A glycine, the only residue in the binding site with no side chain, lies on a helix of our target, a MerR family transcriptional regulator. Around it run leucines, isoleucines and an alanine, bordered by charged and polar residues and a short loop.

The target sequence is: METTDFISIERISTHYNIPISFIQNLNEYDLVQFIEVEETVCIYKTEIKEIEKMMRLHYELDINMEGLDAIFNLLNKVDSLKQEVVTLQNKLRLLGDL

The starting design, a minibinder of 90 residues, is: SLEEEAEEIVEEFAAEMDPEDRERQLRIFRQAKERGGDEQAIELGFVFLAALIFAGGKDESDPEIAAQLKRTREVLGDEEFDTVERIIRN

Co-folded model of the target and the binder:
């Protein structure tokens, strides 16, 4: 089967029973990237897990959009720093093999 | 105050960032406070601290980390704390 790497925001809204406006707000805060496929607004399926976290934080814990922006911006910085450490450790290991 | 504690959490993490990133993060936190008030700011700061510990893989047997988690649970309550852990840990 030729499975696409993306899913429409309408399908996400229906599946999770959330307003399309919430998904549109995520995009306005740069928390999710929209792509257009044949006049349909879609999201990469690799982003679904993070969207689930965002909607749960919003609906279960009452965190507003600015708060989601703050949380995930900071968590992305943590991930970037952790990756930088791994990269430097790999470089040091390679130098030590000389 | 709890609001001051929450602000200190965000400021301590932001202090490790480049100046431009730090200013952006502090501005975003203040915007969340302006939109949601003190209650939102308190919850955001402590949710962020818990998320950093869980996502960052901090050693929970470390007395300082354990104290931070205990304080966070006291502020958020058991159900919200457990919800944050579940959401962040996957």
């Amino acid at each position: 089967m030729e499975t696409t790497d993306f899913i429409s925001i309408e399908r996400i809204s229906t599946h999770y029973n959330i307003p399309i406006s919430f998904i549109q707000n995520l995009n306005e805060y740069d928390l999710v990237q929209f792509i257009e496929v044949e006049e349909t607004v879609c999201i990469y399926k690799t982003e679904i897990k993070e969207i689930e976290k965002m909607m749960r934080l919003h609906y279960e814990l009452d965190i507003n959009m600015e708060g989601l922006d703050a949380i995930f911006n900071l968590l992305n910085k943590v991930d970037s720093l952790k990756q930088e450490v791994v990269t430097l450790q790999n470089k040091l290991r390679l130098l030590g093999d000389l | 105050s709890l609001e001051e504690e929450a602000e200190e959490i965000v400021e301590e993490f932001a202090a490790e960032m480049d100046p431009e990133d730090r200013e952006r993060q502090l501005r975003i936190f203040r915007q969340a406070k302006e939109r949601g008030g003190d209650e939102q700011a308190i919850e955001l700061g402590f949710v962020f601290l818990a998320a950093l510990i869980f996502a960052g893989g901090k050693d929970e047997s470390d007395p300082e980390i354990a104290a931070q988690l205990k304080r966070t649970r006291e502020v958020l309550g058991d159900e919200e704390f457990d919800t944050v852990e579940r959401i962040i840990r996957n």

That glycine is target G67. Binder helix 3 covers it and the neighboring nonpolar surface, helix 2 runs past target E66, D69 and N73, and helix 5 rests near target L57 and L61. Each trial is compared with the parent sequence, the best design up to that point. All structures here are models, and every effect on binding is a computed estimate that no experiment has checked.

## Trial 1: Q25M

Binder Q25, on helix 2, only grazes target A70, N73 and L74, so what happens when Q25M makes it nonpolar? Predicted binding is far weaker. No reliable complex emerges, leaving no new contacts to interpret, though the amide may suit this partly polar border better than methionine does.

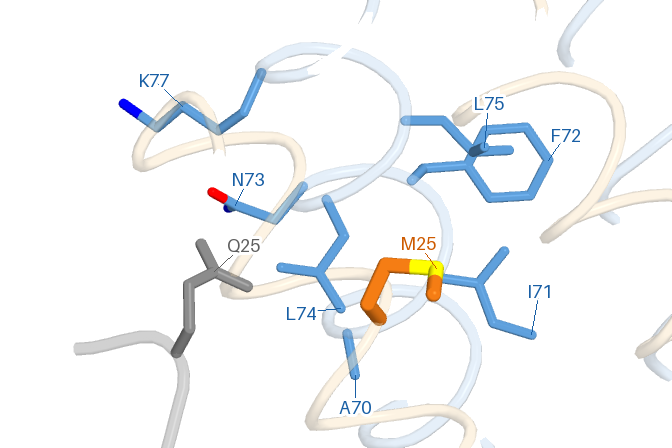
Q25M is overlaid on the parent's pose near target A70, N73 and L74, with the old side chain gray, the new one orange and target residues blue. In every panel, a dashed line is a polar contact in that particular model; some don't hold up in repeat predictions, and the text doesn't count them.

## Trial 2: F48L

On binder helix 3, F48 leans against target L74. How does the smaller side chain of F48L fare? Predicted affinity is higher, and this variant becomes the parent sequence. L48 keeps the contact with L74 and also reaches target A70 and I71, suggesting that a branched aliphatic group fits this helical surface better than a flat ring.

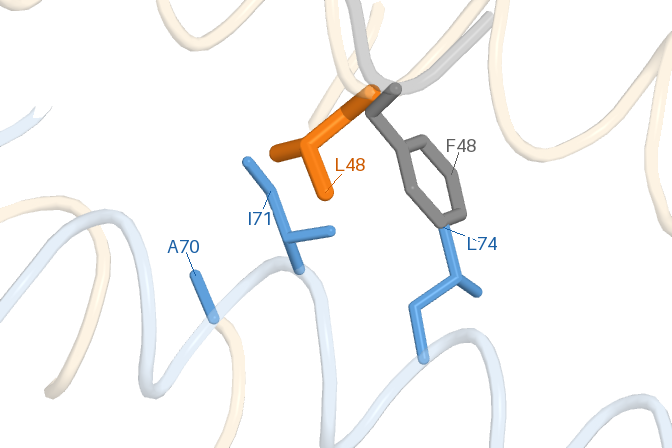
F48L is shown with target A70, I71 and L74.

## Trial 3: V84S

Does V84S matter, given that binder V84 on helix 5 scarcely reaches target L61? The variant underperforms badly in silico and has no dependable binding arrangement. Valine may support the nonpolar packing that positions helix 5, a job for which small, polar serine is poorly suited.

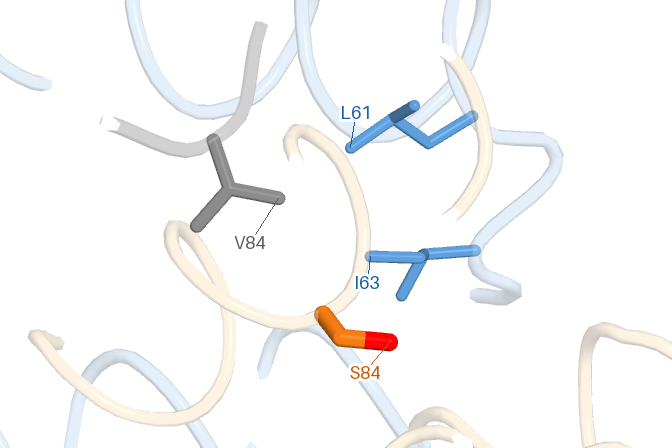
V84S is laid onto the parent's pose beside target L61 and I63.

## Trial 4: R24Q

Binder R24, on helix 2, forms a hydrogen bond with target N73. What follows when R24Q puts a neutral amide there? Predicted affinity is much lower, and the binder's placement becomes uncertain. Glutamine can also form hydrogen bonds, so arginine's reach or positive charge probably matters.

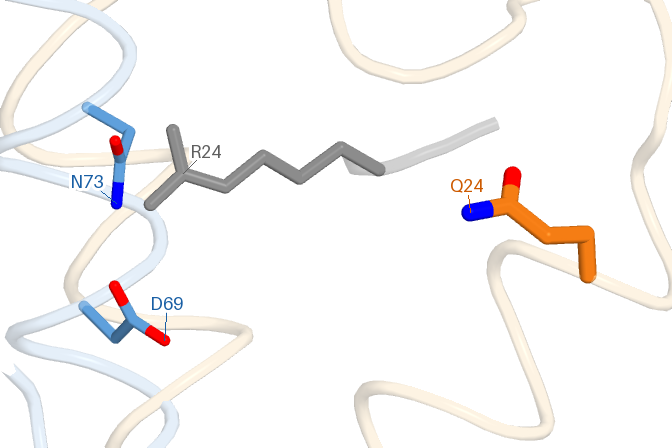
R24Q is superimposed on the parent's pose near target D69 and N73.

## Trial 5: L44F

Binder L44, on helix 3, sits against target G67, A70 and I71. How does this patch receive the aromatic ring of L44F? The substitution is computed to be highly unfavorable, with no convincing complex. The glycine and alanine probably leave a shallow recess that fits leucine but cannot take a broad, rigid ring.

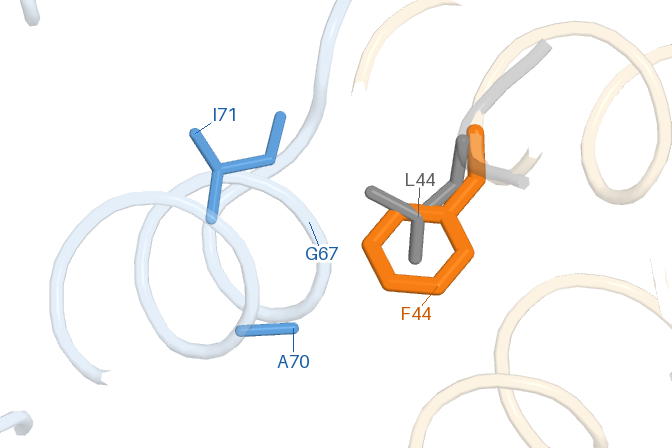
L44F appears with target G67, A70 and I71.

## Trial 6: L44Y

What about L44Y, which replaces the same leucine over target G67, A70 and I71 with a ring bearing a hydroxyl? Predicted binding is far weaker, and the model cannot settle the binder in place. Tyrosine likely shares phenylalanine's shape problem, while adding a polar group that these side chains cannot partner.

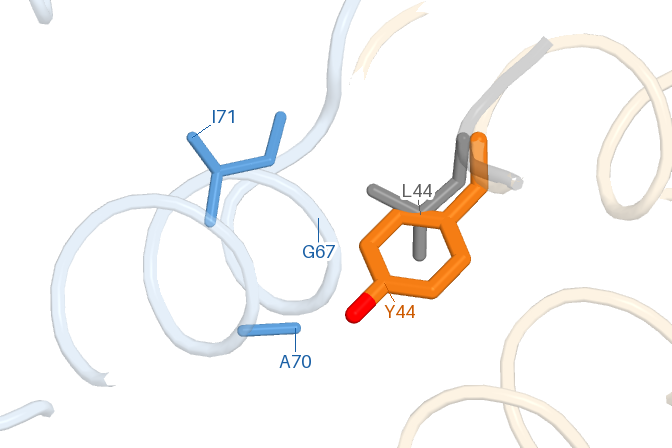
L44Y is drawn beside target G67, A70 and I71.

## Trial 7: Q40A

Binder Q40, on helix 3, touches N64 in the target's loop. What does trimming it with Q40A do? Predicted affinity is lower. Alanine makes no lasting target contact, and binder A32 loses its packing against target E66, although binder Q25 now meets target A70. Glutamine's length seems to help secure this end of the interface.

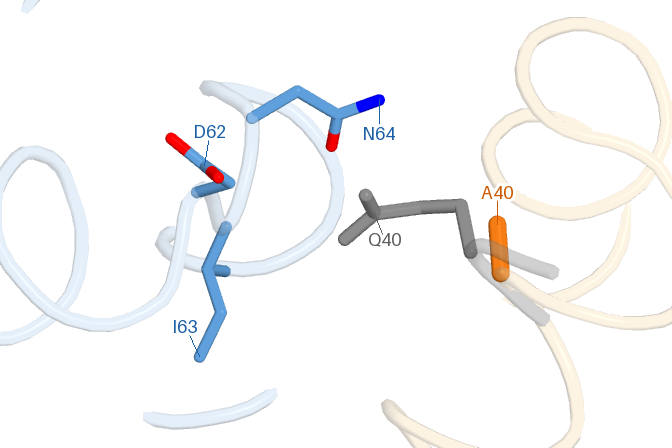
Q40A is shown near target D62, I63 and N64.

## Trial 8: E74K

Binder E74, on helix 4, has no consistent contact with the target. Does reversing its charge with E74K register? The variant underperforms in silico. The lysine also makes no steady contact, while binder M17, Q25 and L52 gain packing against target K77, L74 and V78, respectively. These gains do not explain the outcome, which might reflect altered charge interactions within the binder.

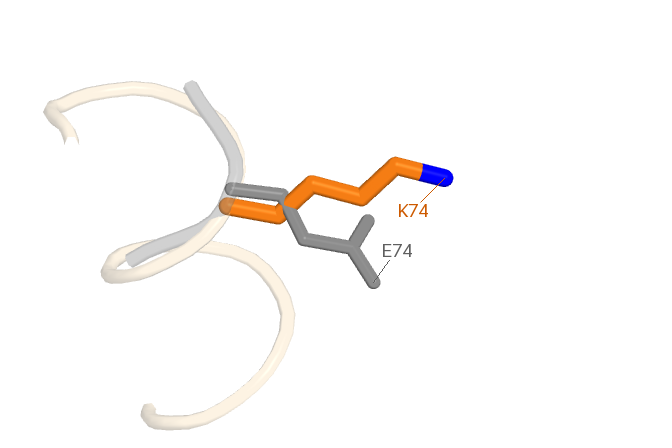
E74K is shown with no target residue close enough to draw.

## Trial 9: G36T

Binder G36, on helix 2, just brushes target N64. What comes of giving it a side chain through G36T? The change is computed to be strongly unfavorable, and no trustworthy pose results. Threonine may crowd the target's loop or resist a backbone shape that glycine adopts easily.

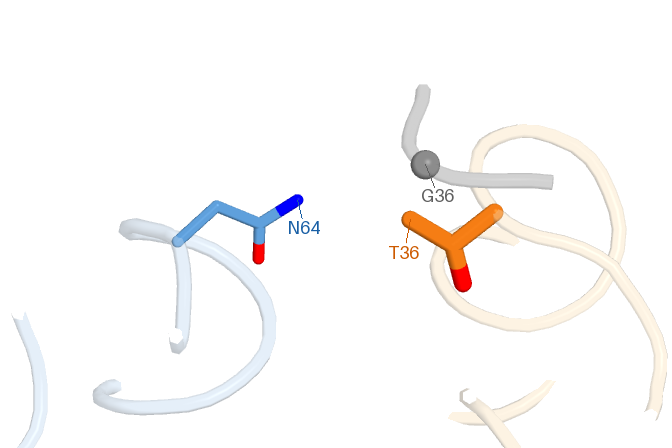
G36T appears beside target N64.

## Trial 10: R24E

Return to binder R24 and its hydrogen bond to target N73: how does the negative charge of R24E fare? Predicted binding is much weaker, with no well-defined complex. Repulsion from nearby target D69 is plausible, but neutral glutamine also fares poorly, so losing the long, positive side chain is the simpler explanation for both.

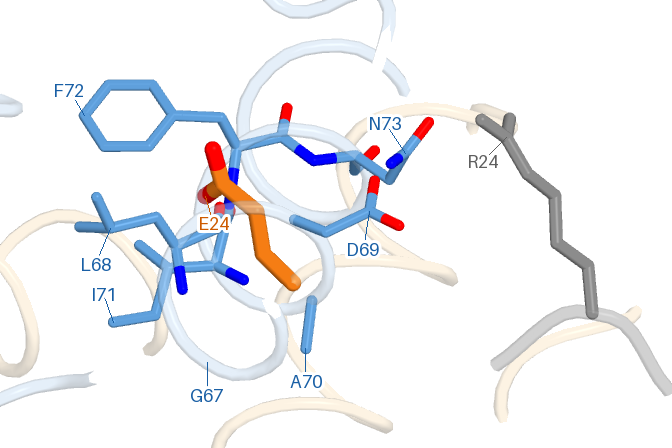
R24E is placed on the parent's pose near target D69, A70 and N73.

## Trial 11: I28R

Binder I28, on helix 2, lies against target D69 and A70. What happens when I28R exchanges this nonpolar residue for a charged one? The variant outperforms the parent sequence by a wide margin in silico and takes its place.

R28 retains those contacts, reaches target N73 and forms a salt bridge with D69. Its aliphatic stem probably does isoleucine's job while its tip complements the acid. Binder Q25 and Q31 also gain packing against target A70 and E66, respectively, and binder A32 gains a backbone hydrogen bond to target N64. Binder R24 loses its hydrogen bond to N73, so that bond appears dispensable in this setting.

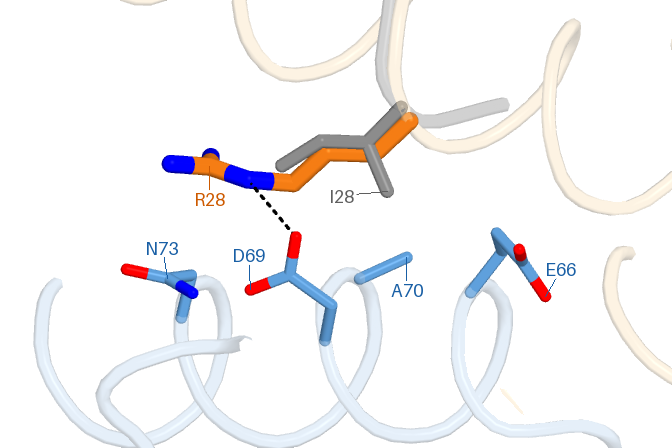
I28R is shown with target E66, D69, A70 and N73.

## Trial 12: L44P

Binder L44 still covers target G67, A70 and I71. How does the compact ring of L44P do there? Predicted affinity is far lower, and the binder finds no reliable position. Proline lacks the backbone hydrogen used in helical bonding, so it probably distorts helix 3 as well as giving up leucine's fit.

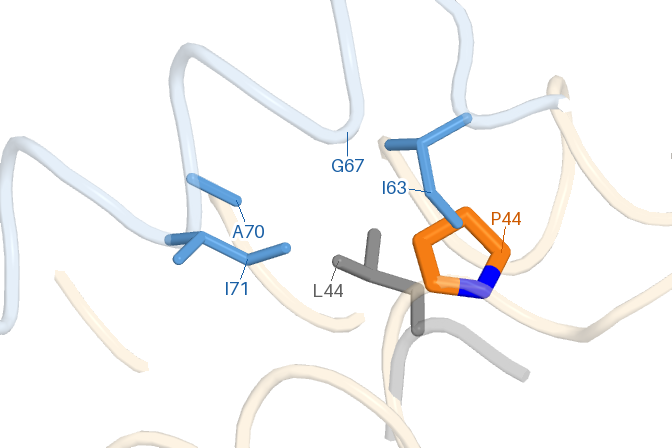
L44P is drawn with target I63, G67, A70 and I71.

## Trial 13: R35K

Binder R35, on helix 2, rests against target E66 and forms a salt bridge with it. Does R35K change the picture? Predicted binding is about the same, and the parent sequence keeps arginine. Lysine preserves both the packing and the salt bridge, suggesting that either long, positive side chain serves.

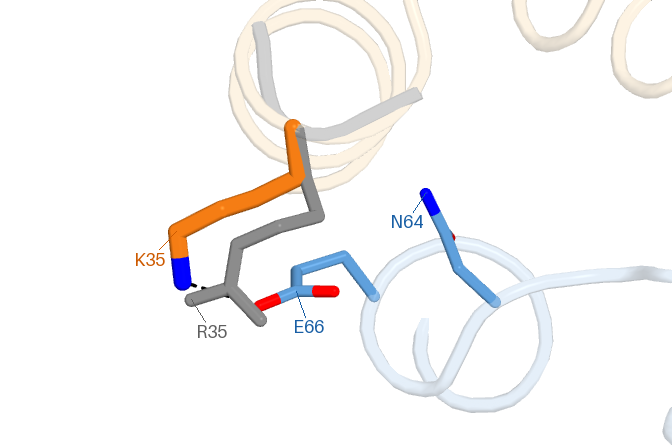
R35K appears near target N64 and E66.

## Trial 14: V47M

Binder V47, on helix 3, contacts target I71. What does the longer reach of V47M bring? The variant underperforms heavily in silico. Methionine meets target L61 and I63 instead of I71. Binder E43 loses target I63 and binder L48 loses target A70, although binder R35 and L52 pick up target N64 and L74, respectively. The extra length seems to shift the central packing into a poorer fit.

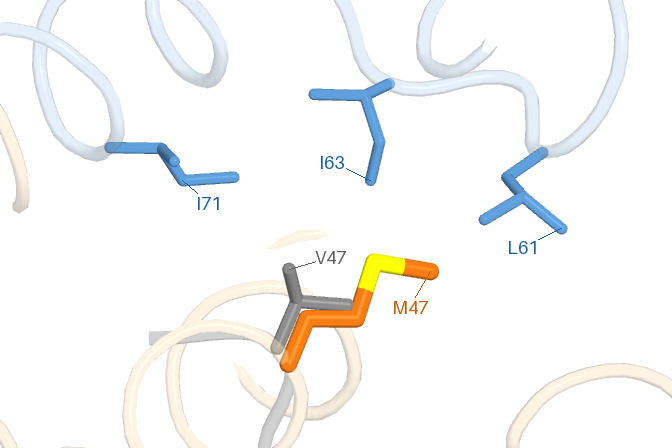
V47M is shown among target L61, I63 and I71.

## Trial 15: R28Y

Binder R28 lies along target D69, A70 and N73, pairing its charge with D69. How does the aromatic side chain of R28Y compare? Predicted binding is far weaker. Tyrosine touches only D69, without a salt bridge, and binder Q25 loses contact with target A70. Both isoleucine and tyrosine trail arginine, which points to the value of a flexible, positive side chain here.

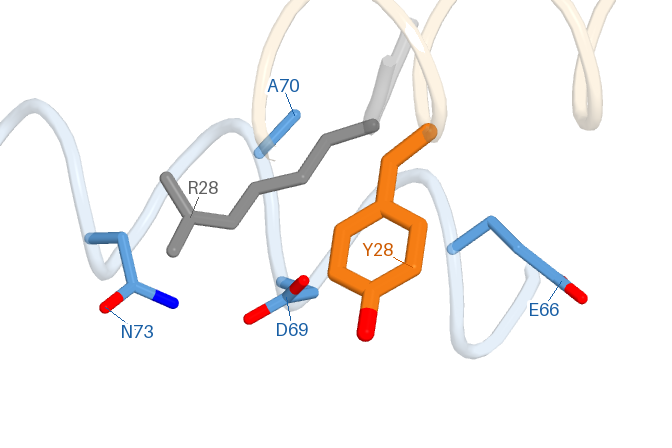
R28Y is drawn beside target E66, D69, A70 and N73.

## Trial 16: L44K

What if L44K puts a flexible, positive side chain where binder L44 meets target G67, A70 and I71, with target E66 and D69 nearby? The substitution is computed to be very unfavorable and yields no credible complex. Lysine would probably bury its charge against a nonpolar patch. Together with the aromatic and proline variants, this suggests that leucine supplies the needed combination of shape, hydrophobicity and helix compatibility.

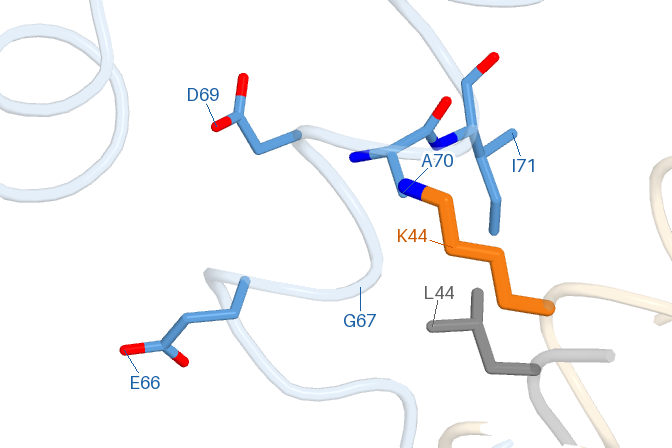
L44K is overlaid on the parent's pose near target E66, G67, D69, A70 and I71.

## Trial 17: E43T

Binder E43, on helix 3, presses against I63 in the target's loop. What is the effect of E43T, with its shorter, uncharged side chain? Predicted binding is stronger, and the substitution joins the parent sequence.

Threonine itself only skims target L61 and I63. However, binder V47 now reaches I63 and binder T83 forms a hydrogen bond with target E60, while binder Q25 gives up its packing against target A70. Removing a long, acidic side chain from beside these nonpolar residues may let its neighbors settle closer.

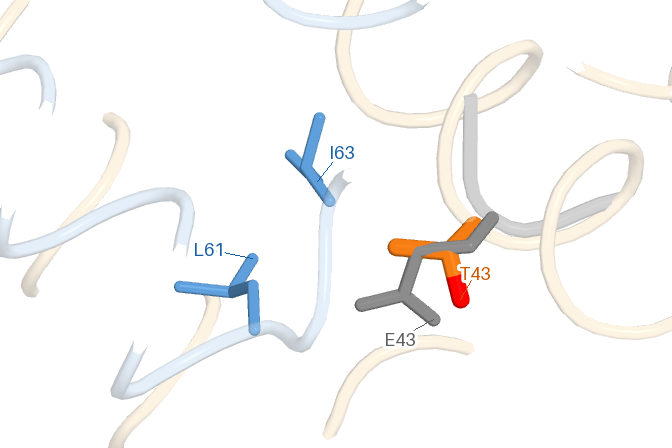
E43T appears with target L61 and I63.

## Trial 18: E8R

Binder E8, on helix 1, makes no sustained contact with the target. What does the charge reversal E8R do? Predicted affinity is essentially unchanged, and the substitution is not carried forward. Arginine finds no steady target partner either, consistent with a position outside the interface that tolerates either charge.

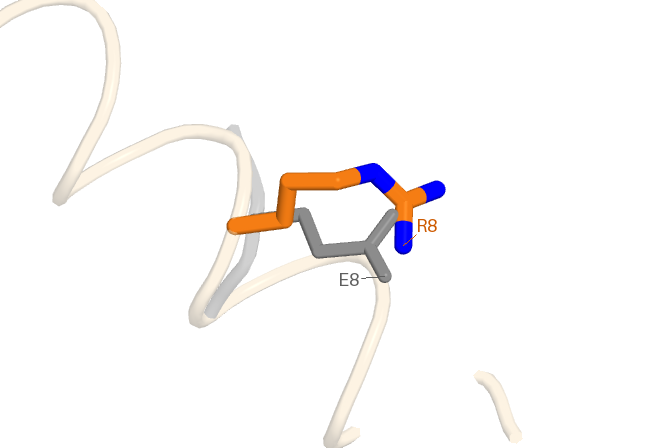
E8R is shown with no target residue near enough to include.

## What this target wants

The best design carries I28R/E43T/F48L and far outperforms the starting design in silico, with a confidently modeled interface.

Its sequence is: SLEEEAEEIVEEFAAEMDPEDRERQLRRFRQAKERGGDEQAITLGFVLLAALIFAGGKDESDPEIAAQLKRTREVLGDEEFDTVERIIRN

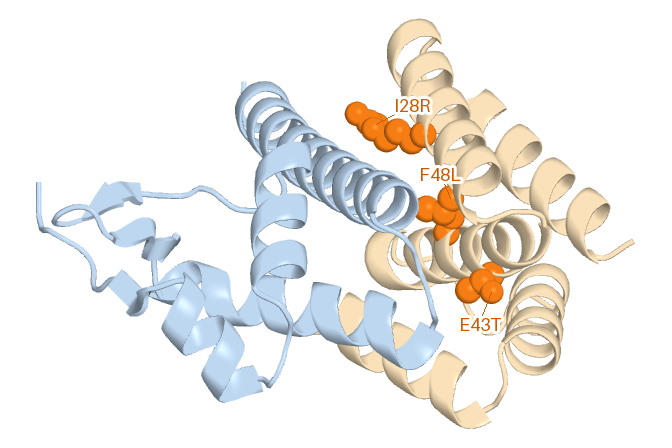
The whole final complex shows the target in pale blue, the binder in pale orange and the side chains of I28R/E43T/F48L as orange spheres.

At the center, the predictions favor moderately sized aliphatic side chains on binder helix 3. L44 covers target G67, A70 and I71, V47 meets target I63 and I71, and L48 spans target A70, I71 and L74. Beside the target's loop, they favor threonine over glutamate at binder position 43, along with Q40, which forms hydrogen bonds to the backbone of target D62 and N64 in the final model.

Along the acidic border, they favor long, positive side chains on binder helix 2: arginine at 28 for target D69 and N73, and arginine or lysine at 35 for target E66. Binder Q25 adds a hydrogen bond to the backbone of target A70. Binder T83 and I87 extend the modeled interface toward target L61 and L57, though no trial varies them.

The predictions argue against aromatic rings, proline or lysine at binder position 44, methionine at 47, tyrosine at 28 and alanine at 40. They also favor keeping binder R24, Q25, G36, E74 and V84, where the substitutions tried weaken predicted binding even though most of these residues have little or no direct contact to lose.